Designing a nanobody against a bacterial multi-ubiquitin domain-containing protein

The target is a bacterial multi-ubiquitin domain-containing protein, or possibly one domain of it. Its binding site spans several strands, nearby loops and part of a helix.

Target sequence: MIIHEILIIDIEVYVKENREIPRGHHYLIMVDRQKYKVEQECLTGREILKLAGKNPPERFQLNQRFKGGKVVKVNYDQEVSFVEPGVEKFMTIPLDQTEGGK

Starting nanobody (VHH): EVQLVESGGGVVQPGRSLRLSCAASGFSVSSFSMHWVRQAPGKGLEWIGNIRVRGTLYYNPSLKSLVTISRDDSTNTLYLQMNSLRAEDTAIYYCARGIAVQPPGGPERFIFLSWGKGTLVTVSS

Predicted structure:
Amino acid sequence: MIIHEILIIDIEVYVKENREIPRGHHYLIMVDRQKYKVEQECLTGREILKLAGKNPPERFQLNQRFKGGKVVKVNYDQEVSFVEPGVEKFMTIPLDQTEGGK
Amino acid sequence: EVQLVESGGGVVQPGRSLRLSCAASGFSVSSFSMHWVRQAPGKGLEWIGNIRVRGTLYYNPSLKSLVTISRDDSTNTLYLQMNSLRAEDTAIYYCARGIAVQPPGGPERFIFLSWGKGTLVTVSS
């Protein structure tokens, strides 16, 4: 019997443990305090915001945090690889400058 | 910029076959879940099926025997083959780029990132 098995790779765990991230699997990425399973090895900042329910994405800024604590902004059209070393998690910041926005 | 352009629609007689195309640009069709969805006049969206990143195919069970989805990575094109067409298959057919997303312990769902403008298929004698 041939068994095809797709692993779920928790990116934050692998990065913290200094493990090389294997390709061809599903990936668990953290945005704010929620983990999301995705099939892609990379997504743009806009796509990450959309999957995390940050709609419209242009009302939010996406940041990524690397192992060691460095935090950088992710541009909306910037591709982010989940299989490249260092990225632990993502954080979103609302850009609304006025309460209620009506 | 991401674009999806459906083509191949038109008027066909019942019982005939039709192949629709979706030309994609701005991304690779092999890097996303690619979907066909249709909307009959006066009705809601009906999911037809998808091809996942690894090539696995999933279909709406009520349509599975009538449709085949494929993609050609070298031309970055998604296809829908429809056979034995009926009047109720009259619809606007859309292709869509999506992400399968699942939080731990929850059901899988799709986030549709981009849609084509659709191609009209009319099945009429």
């Amino acid at each position: 019997m041939i068994i095809h098995e797709i692993l779920i790779i928790d990116i934050e765990v692998y990065v913290k443990e200094n493990r090389e991230i294997p390709r061809g699997h599903h990936y668990l990425i953290m945005v704010d305090r929620q983990k999301y399973k995705v099939e892609q090895e990379c997504l743009t900042g806009r796509e990450i915001l959309k999957l995390a329910g940050k709609n419209p994405p242009e009302r939010f800024q996406l940041n990524q945090r690397f192992k060691g604590g460095k935090v950088v902004k992710v541009n909306y059209d910037q591709e982010v690889s989940f299989v490249e070393p260092g990225v632990e998690k993502f954080m979103t910041i609302p850009l609304d400058q006025t309460e209620g926005g009506k | 910029e991401v674009q999806l352009v459906e083509s191949g629609g038109g008027v066909v007689q019942p019982g005939r076959s039709l192949r629709l195309s979706c030309a994609a640009s701005g991304f690779s069709v092999s890097s996303f879940s690619m979907h066909w969805v249709r909307q009959a006049p006066g009705k809601g969206l009906e999911w037809i099926g998808n091809i996942r990143v690894r090539g696995t195919l999933y279909y709406n069970p009520s349509l599975k025997s009538l449709v085949t989805i494929s993609r050609d990575d070298s031309t970055n094109t998604l296809y829908l083959q429809m056979n034995s067409l009926r009047a109720e298959d009259t619809a606007i057919y859309y292709c869509a780029r999506g992400i399968a997303v699942q939080p731990p312990g929850g059901p899988e769902r799709f986030i549709f990132l981009s849609w084509g403008k659709g191609t009209l298929v009319t099945v009429s004698s």

Residues are numbered sequentially along each chain, without an antibody numbering scheme, and every substitution is in the binder. All structures and binding verdicts here are computed rather than measured. Each candidate is built from, and compared with, the best design so far, called the incumbent.

1. Does G98Y leave binding intact? Result: No, it greatly impairs predicted binding. G98 in CDR3 only grazes target Q40, and the candidate cannot be placed reliably on the target. A tyrosine ring may not fit here, or the loop may need glycine's flexibility.

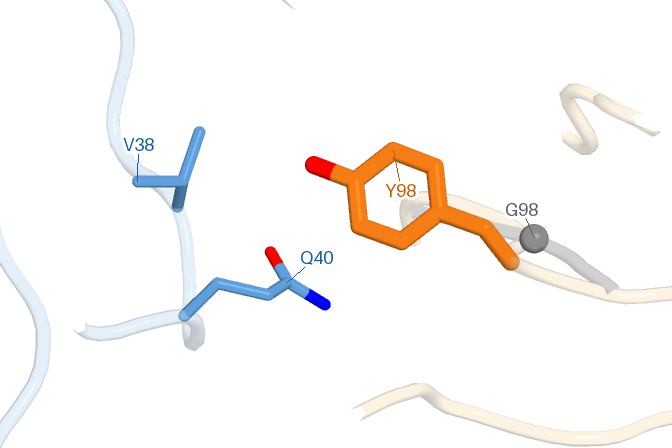
G98Y laid onto the earlier pose near target V38 and Q40, with the old side chain gray, the new one orange and target residues blue. Here and below, any dashes link polar atoms that lie close in one sampled model; a bond that most other predictions lack is treated as absent in the text.

2. If R52K + I99M + L113Y were the only difference from the incumbent, would binding remain the same? Result: No, it is predicted to fall sharply. R52 in CDR2 forms a salt bridge with target E39. In CDR3, I99 rests on target L43, and L113 on target E47 and K50. The candidate has no dependable pose, and the loss cannot be assigned to one substitution.

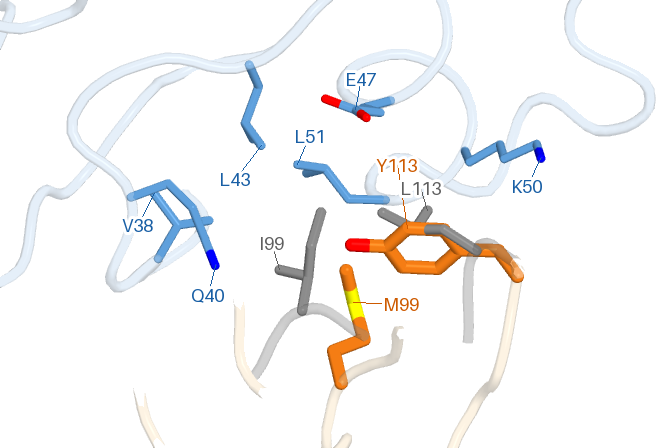
I99M and L113Y laid onto the earlier pose near target L43, E47, K50 and L51.

3. What affinity change is expected for R52N + R54K + I99M? Result: A decrease. Asparagine lacks the charge that pairs R52 with target E39. Lysine may not reproduce the way R54, also in CDR2, touches target I6 and hydrogen-bonds to the backbone of target G24. With I99 changed too and no trustworthy pose, these remain inferences.

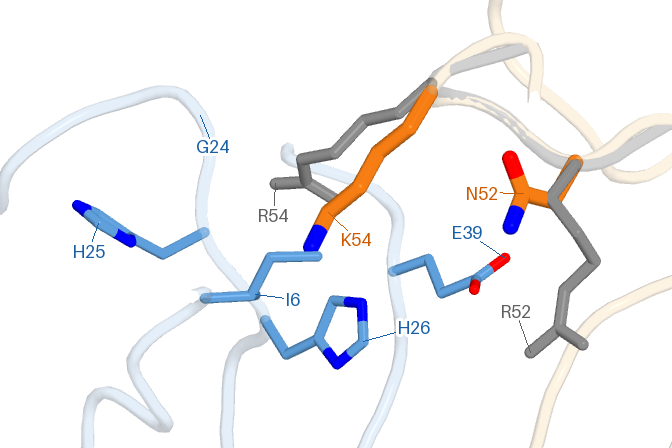
R54K and R52N laid onto the earlier pose near target I6, G24 and E39.

4. Does S31H reduce affinity? Result: No, it raises predicted affinity, and the candidate becomes the incumbent. This CDR1 position makes a backbone hydrogen bond to target Q40 with either side chain, so the contacts do not explain the gain.

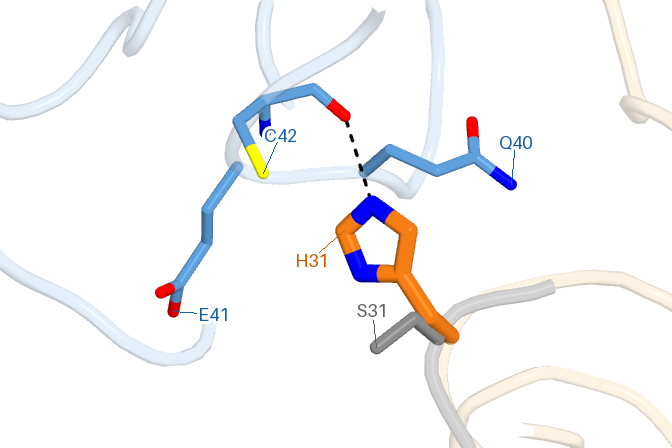
S31H beside target Q40, E41 and C42.

5. Is H31L a cause for worry? Result: Yes, binding is predicted to worsen. Leucine keeps the backbone bond to target Q40, and binder I99 gains contact with target L51. Neither accounts for the decline on replacing the polar ring.

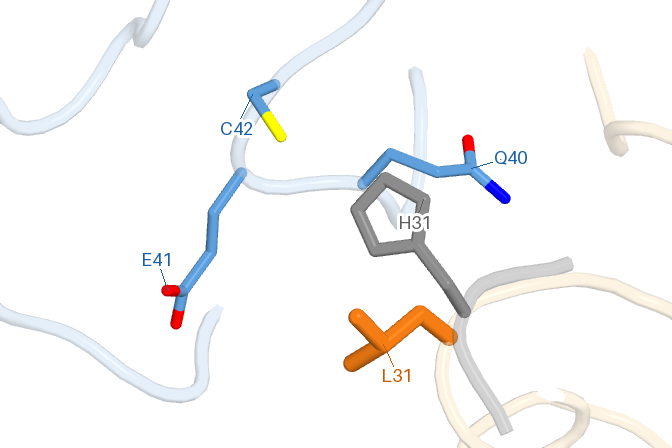
H31L beside target Q40, E41 and C42.

6. Does H31W leave binding intact? Result: No, it impairs modelled binding, so H31 stays. The larger tryptophan preserves the backbone bond to target Q40 and adds no contact, leaving the cause unclear.

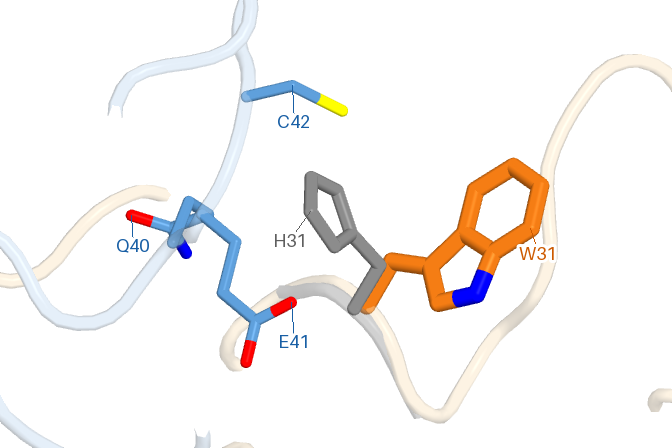
H31W beside target Q40, E41 and C42.

7. With V53L as the only change, would binding remain the same? Result: Yes, it is predicted to stay about level. V53 in CDR2 lies against target E39, and the longer leucine also reaches target Q40. The extra contact brings no evident benefit, so valine stays.

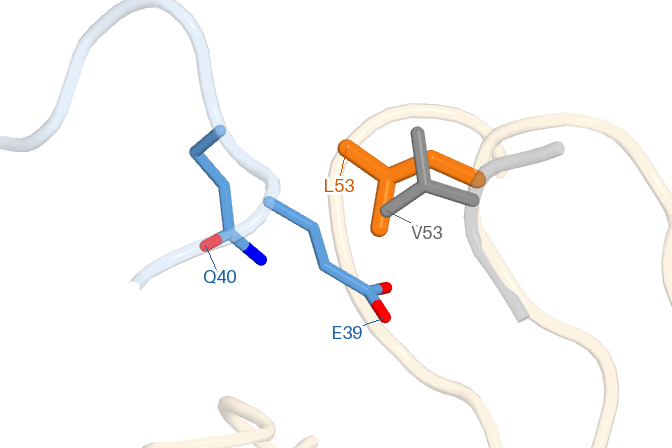
V53L beside target E39 and Q40.

8. What affinity change is expected for H31S + Y58N + P104E? Result: A large increase, making this the incumbent. P104 in CDR3 leans on target K35. E104 keeps that contact and adds hydrogen bonds from its backbone to target Q34 and the backbone of target K35. Unlike proline, glutamate has a backbone NH, which may help the loop pair with the target strand. The restored S31 still bonds to target Q40, while CDR2 position 58 has no lasting contact before or after.

Elsewhere, binder I99 and V101 gain packing with target L51, and binder P103 with target Q34. Binder F32 loses contact with target E47, and binder R54 loses its bond to target G24. Strand pairing is a plausible explanation, but no candidate isolates P104E.

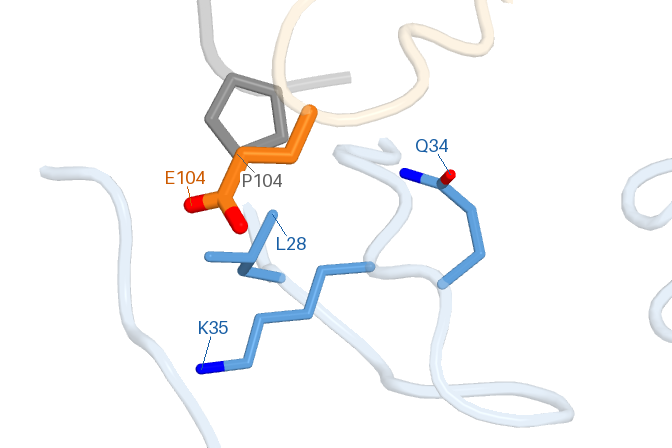
P104E beside target L28, Q34 and K35.

9. Does P103L reduce affinity? Result: Yes, predicted affinity drops steeply. Leucine touches target Q34 and Y36 as proline does, but binder V101 loses target L51, and binder E104 loses its backbone bond to target Q34. Proline's rigid ring may hold its CDR3 neighbours in position.

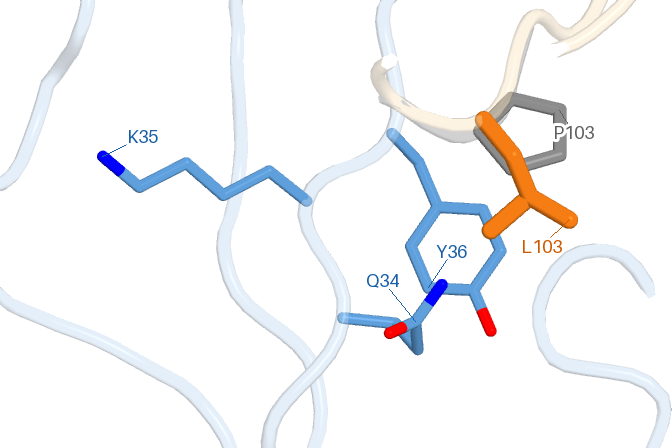
P103L beside target Q34, K35 and Y36.

10. Should we worry that S31Y might wreck binding? Result: No, it seems to leave predicted binding alone. Tyrosine keeps the backbone bond to target Q40, lies against that residue and hydrogen-bonds to the backbone of target E41 and C42. Binder I111 gains target L51, but binder F32 loses target Q40 and binder V53 loses target E39. Gains and losses may cancel, and S31 stays.

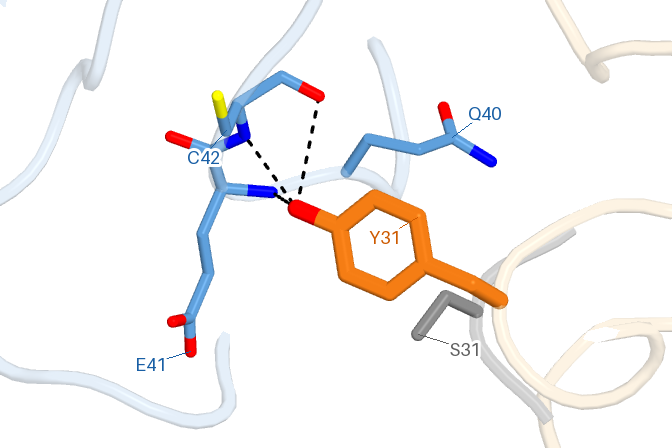
S31Y beside target Q40, E41 and C42.

11. Does R52K + V53K + A100H leave binding intact? Result: No, computed binding is much weaker. Although still positive, K52 loses the salt bridge to target E39, perhaps lacking arginine's reach. K53 trades packing against that glutamate for a hydrogen bond to its backbone. CDR3 position 100 still only skims target K37, V38 and E39, and binder I111 gains target L51. The lost bridge probably contributes, though the three effects are not separated.

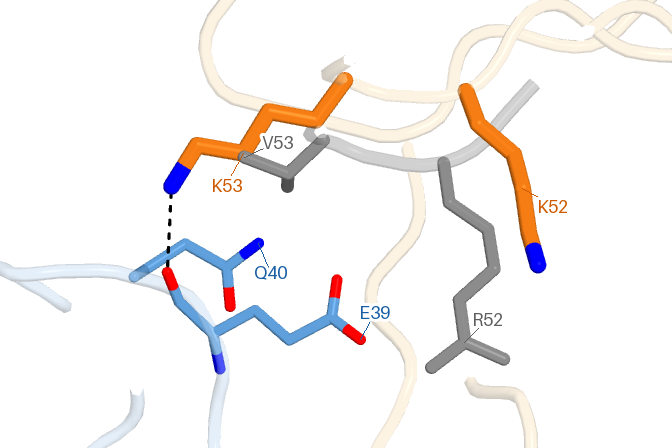
V53K and R52K beside target E39 and Q40.

12. If only S33G + R54Y + P103G were changed, would binding remain the same? Result: No, it is predicted to decrease greatly. S33 in CDR1 brushes target Q40, R54 contacts target I6, and P103 sits against target Q34 and Y36. No reliable pose emerges for the candidate. The glycines may loosen the loops, but the tyrosine could also be responsible.

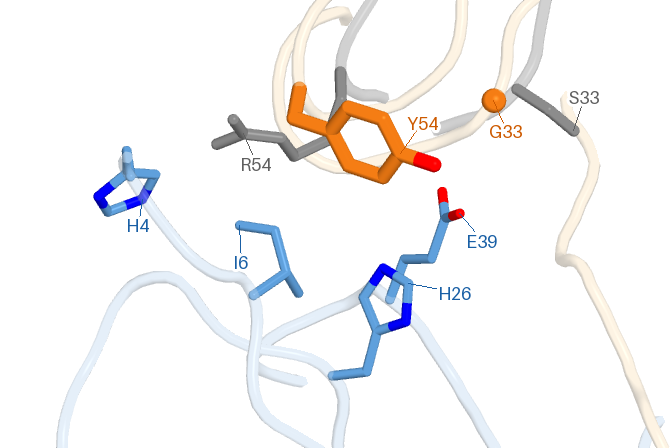
R54Y and S33G with target H4, I6, H26 and E39.

13. What affinity change is expected for L57I + I99L + Q102E? Result: A decrease. CDR2 position 57 has no persistent contact either way. L99 retains target L43 and L51 but loses target Q40, while binder F32 regains target E47. E102 keeps its packing and backbone pairing with target K37, and a salt bridge replaces the side-chain hydrogen bond. The altered shape at 99 may be costly, or the new charge pair may not repay the cost of shedding water.

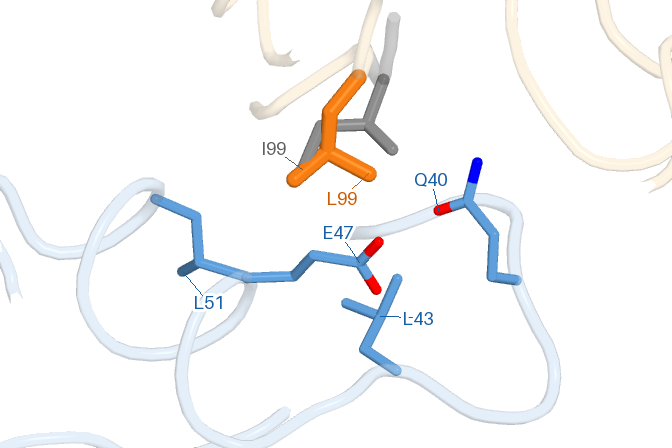
I99L beside target Q40, L43, E47 and L51.

14. Does R52A reduce affinity? Result: Yes, it lowers predicted affinity. Short, uncharged alanine gives up the salt bridge to target E39 and finds no stable contact in its place. This single substitution supports the inference that the bridge matters.

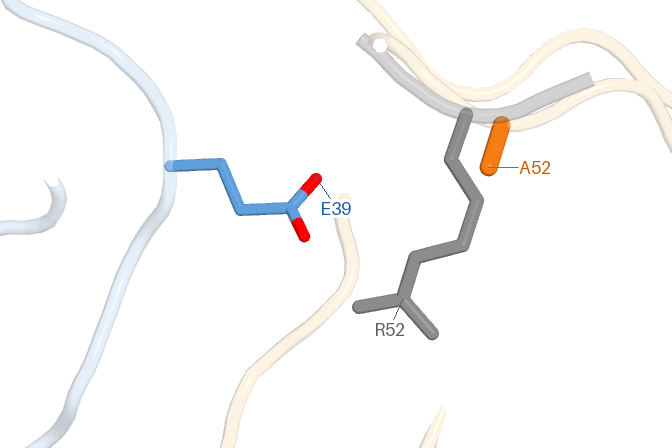
R52A beside target E39.

15. Is S31G a threat to binding? Result: No, modelled binding is about unchanged, and S31 stays. The hydrogen bond to target Q40 survives, as it comes from the binder's backbone and needs no side chain.

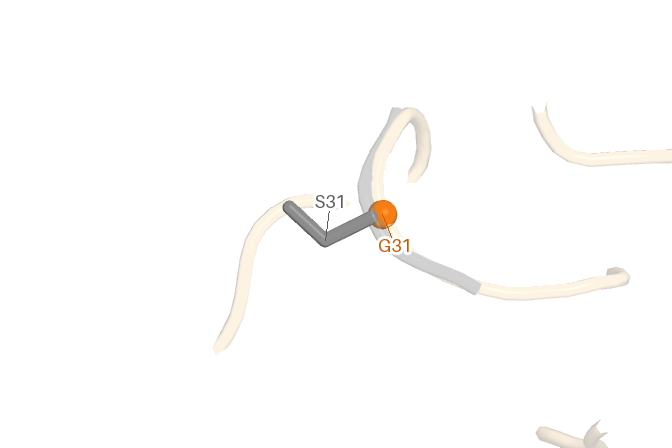
S31G, with no target residue near enough to be drawn.

16. Does A100D leave binding intact? Result: No, it impairs predicted binding. Alanine makes only glancing contact with target K37, V38 and E39, whereas aspartate puts a negative charge near target E39. Repulsion probably outweighs a new contact between binder I111 and target L51.

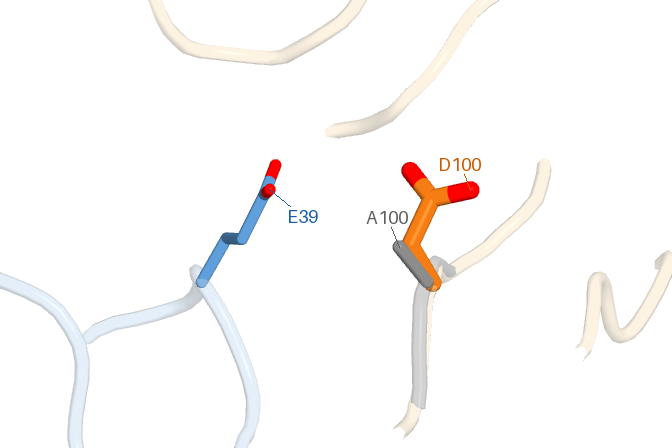
A100D beside target E39.

The best design overall is candidate 8, predicted to bind far better than the start, with a confidently modelled interface. Because position 31 returns to serine, its net change is Y58N + P104E.

Final sequence: EVQLVESGGGVVQPGRSLRLSCAASGFSVSSFSMHWVRQAPGKGLEWIGNIRVRGTLNYNPSLKSLVTISRDDSTNTLYLQMNSLRAEDTAIYYCARGIAVQPEGGPERFIFLSWGKGTLVTVSS

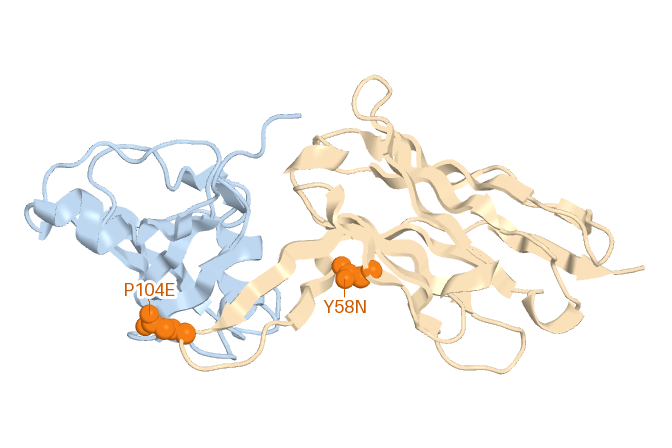
The whole final complex, with the target pale blue, the binder pale orange and the Y58N and P104E side chains as orange spheres.

The predictions favour a CDR3 that runs along the target strand, with binder Q102 and E104 pairing backbone to backbone with target K37 and K35. They favour proline at 103 and apparently a free backbone NH at 104, though a need for glutamate itself is untested. Hydrophobic binder residues F32, I99 and V101 cover target Y36, L43 and L51. Binder arginines meet the acidic residues, R52 at target E39 and the untested R97 at target E47.

Binder position 31 bonds through its backbone: histidine beats serine, leucine and tryptophan in the starting background, while tyrosine and glycine match serine in the final one. The predictions argue against tyrosine at 98, negative charge at 100, and replacing R52 or P103. They also caution against choosing a side chain merely because it adds contacts.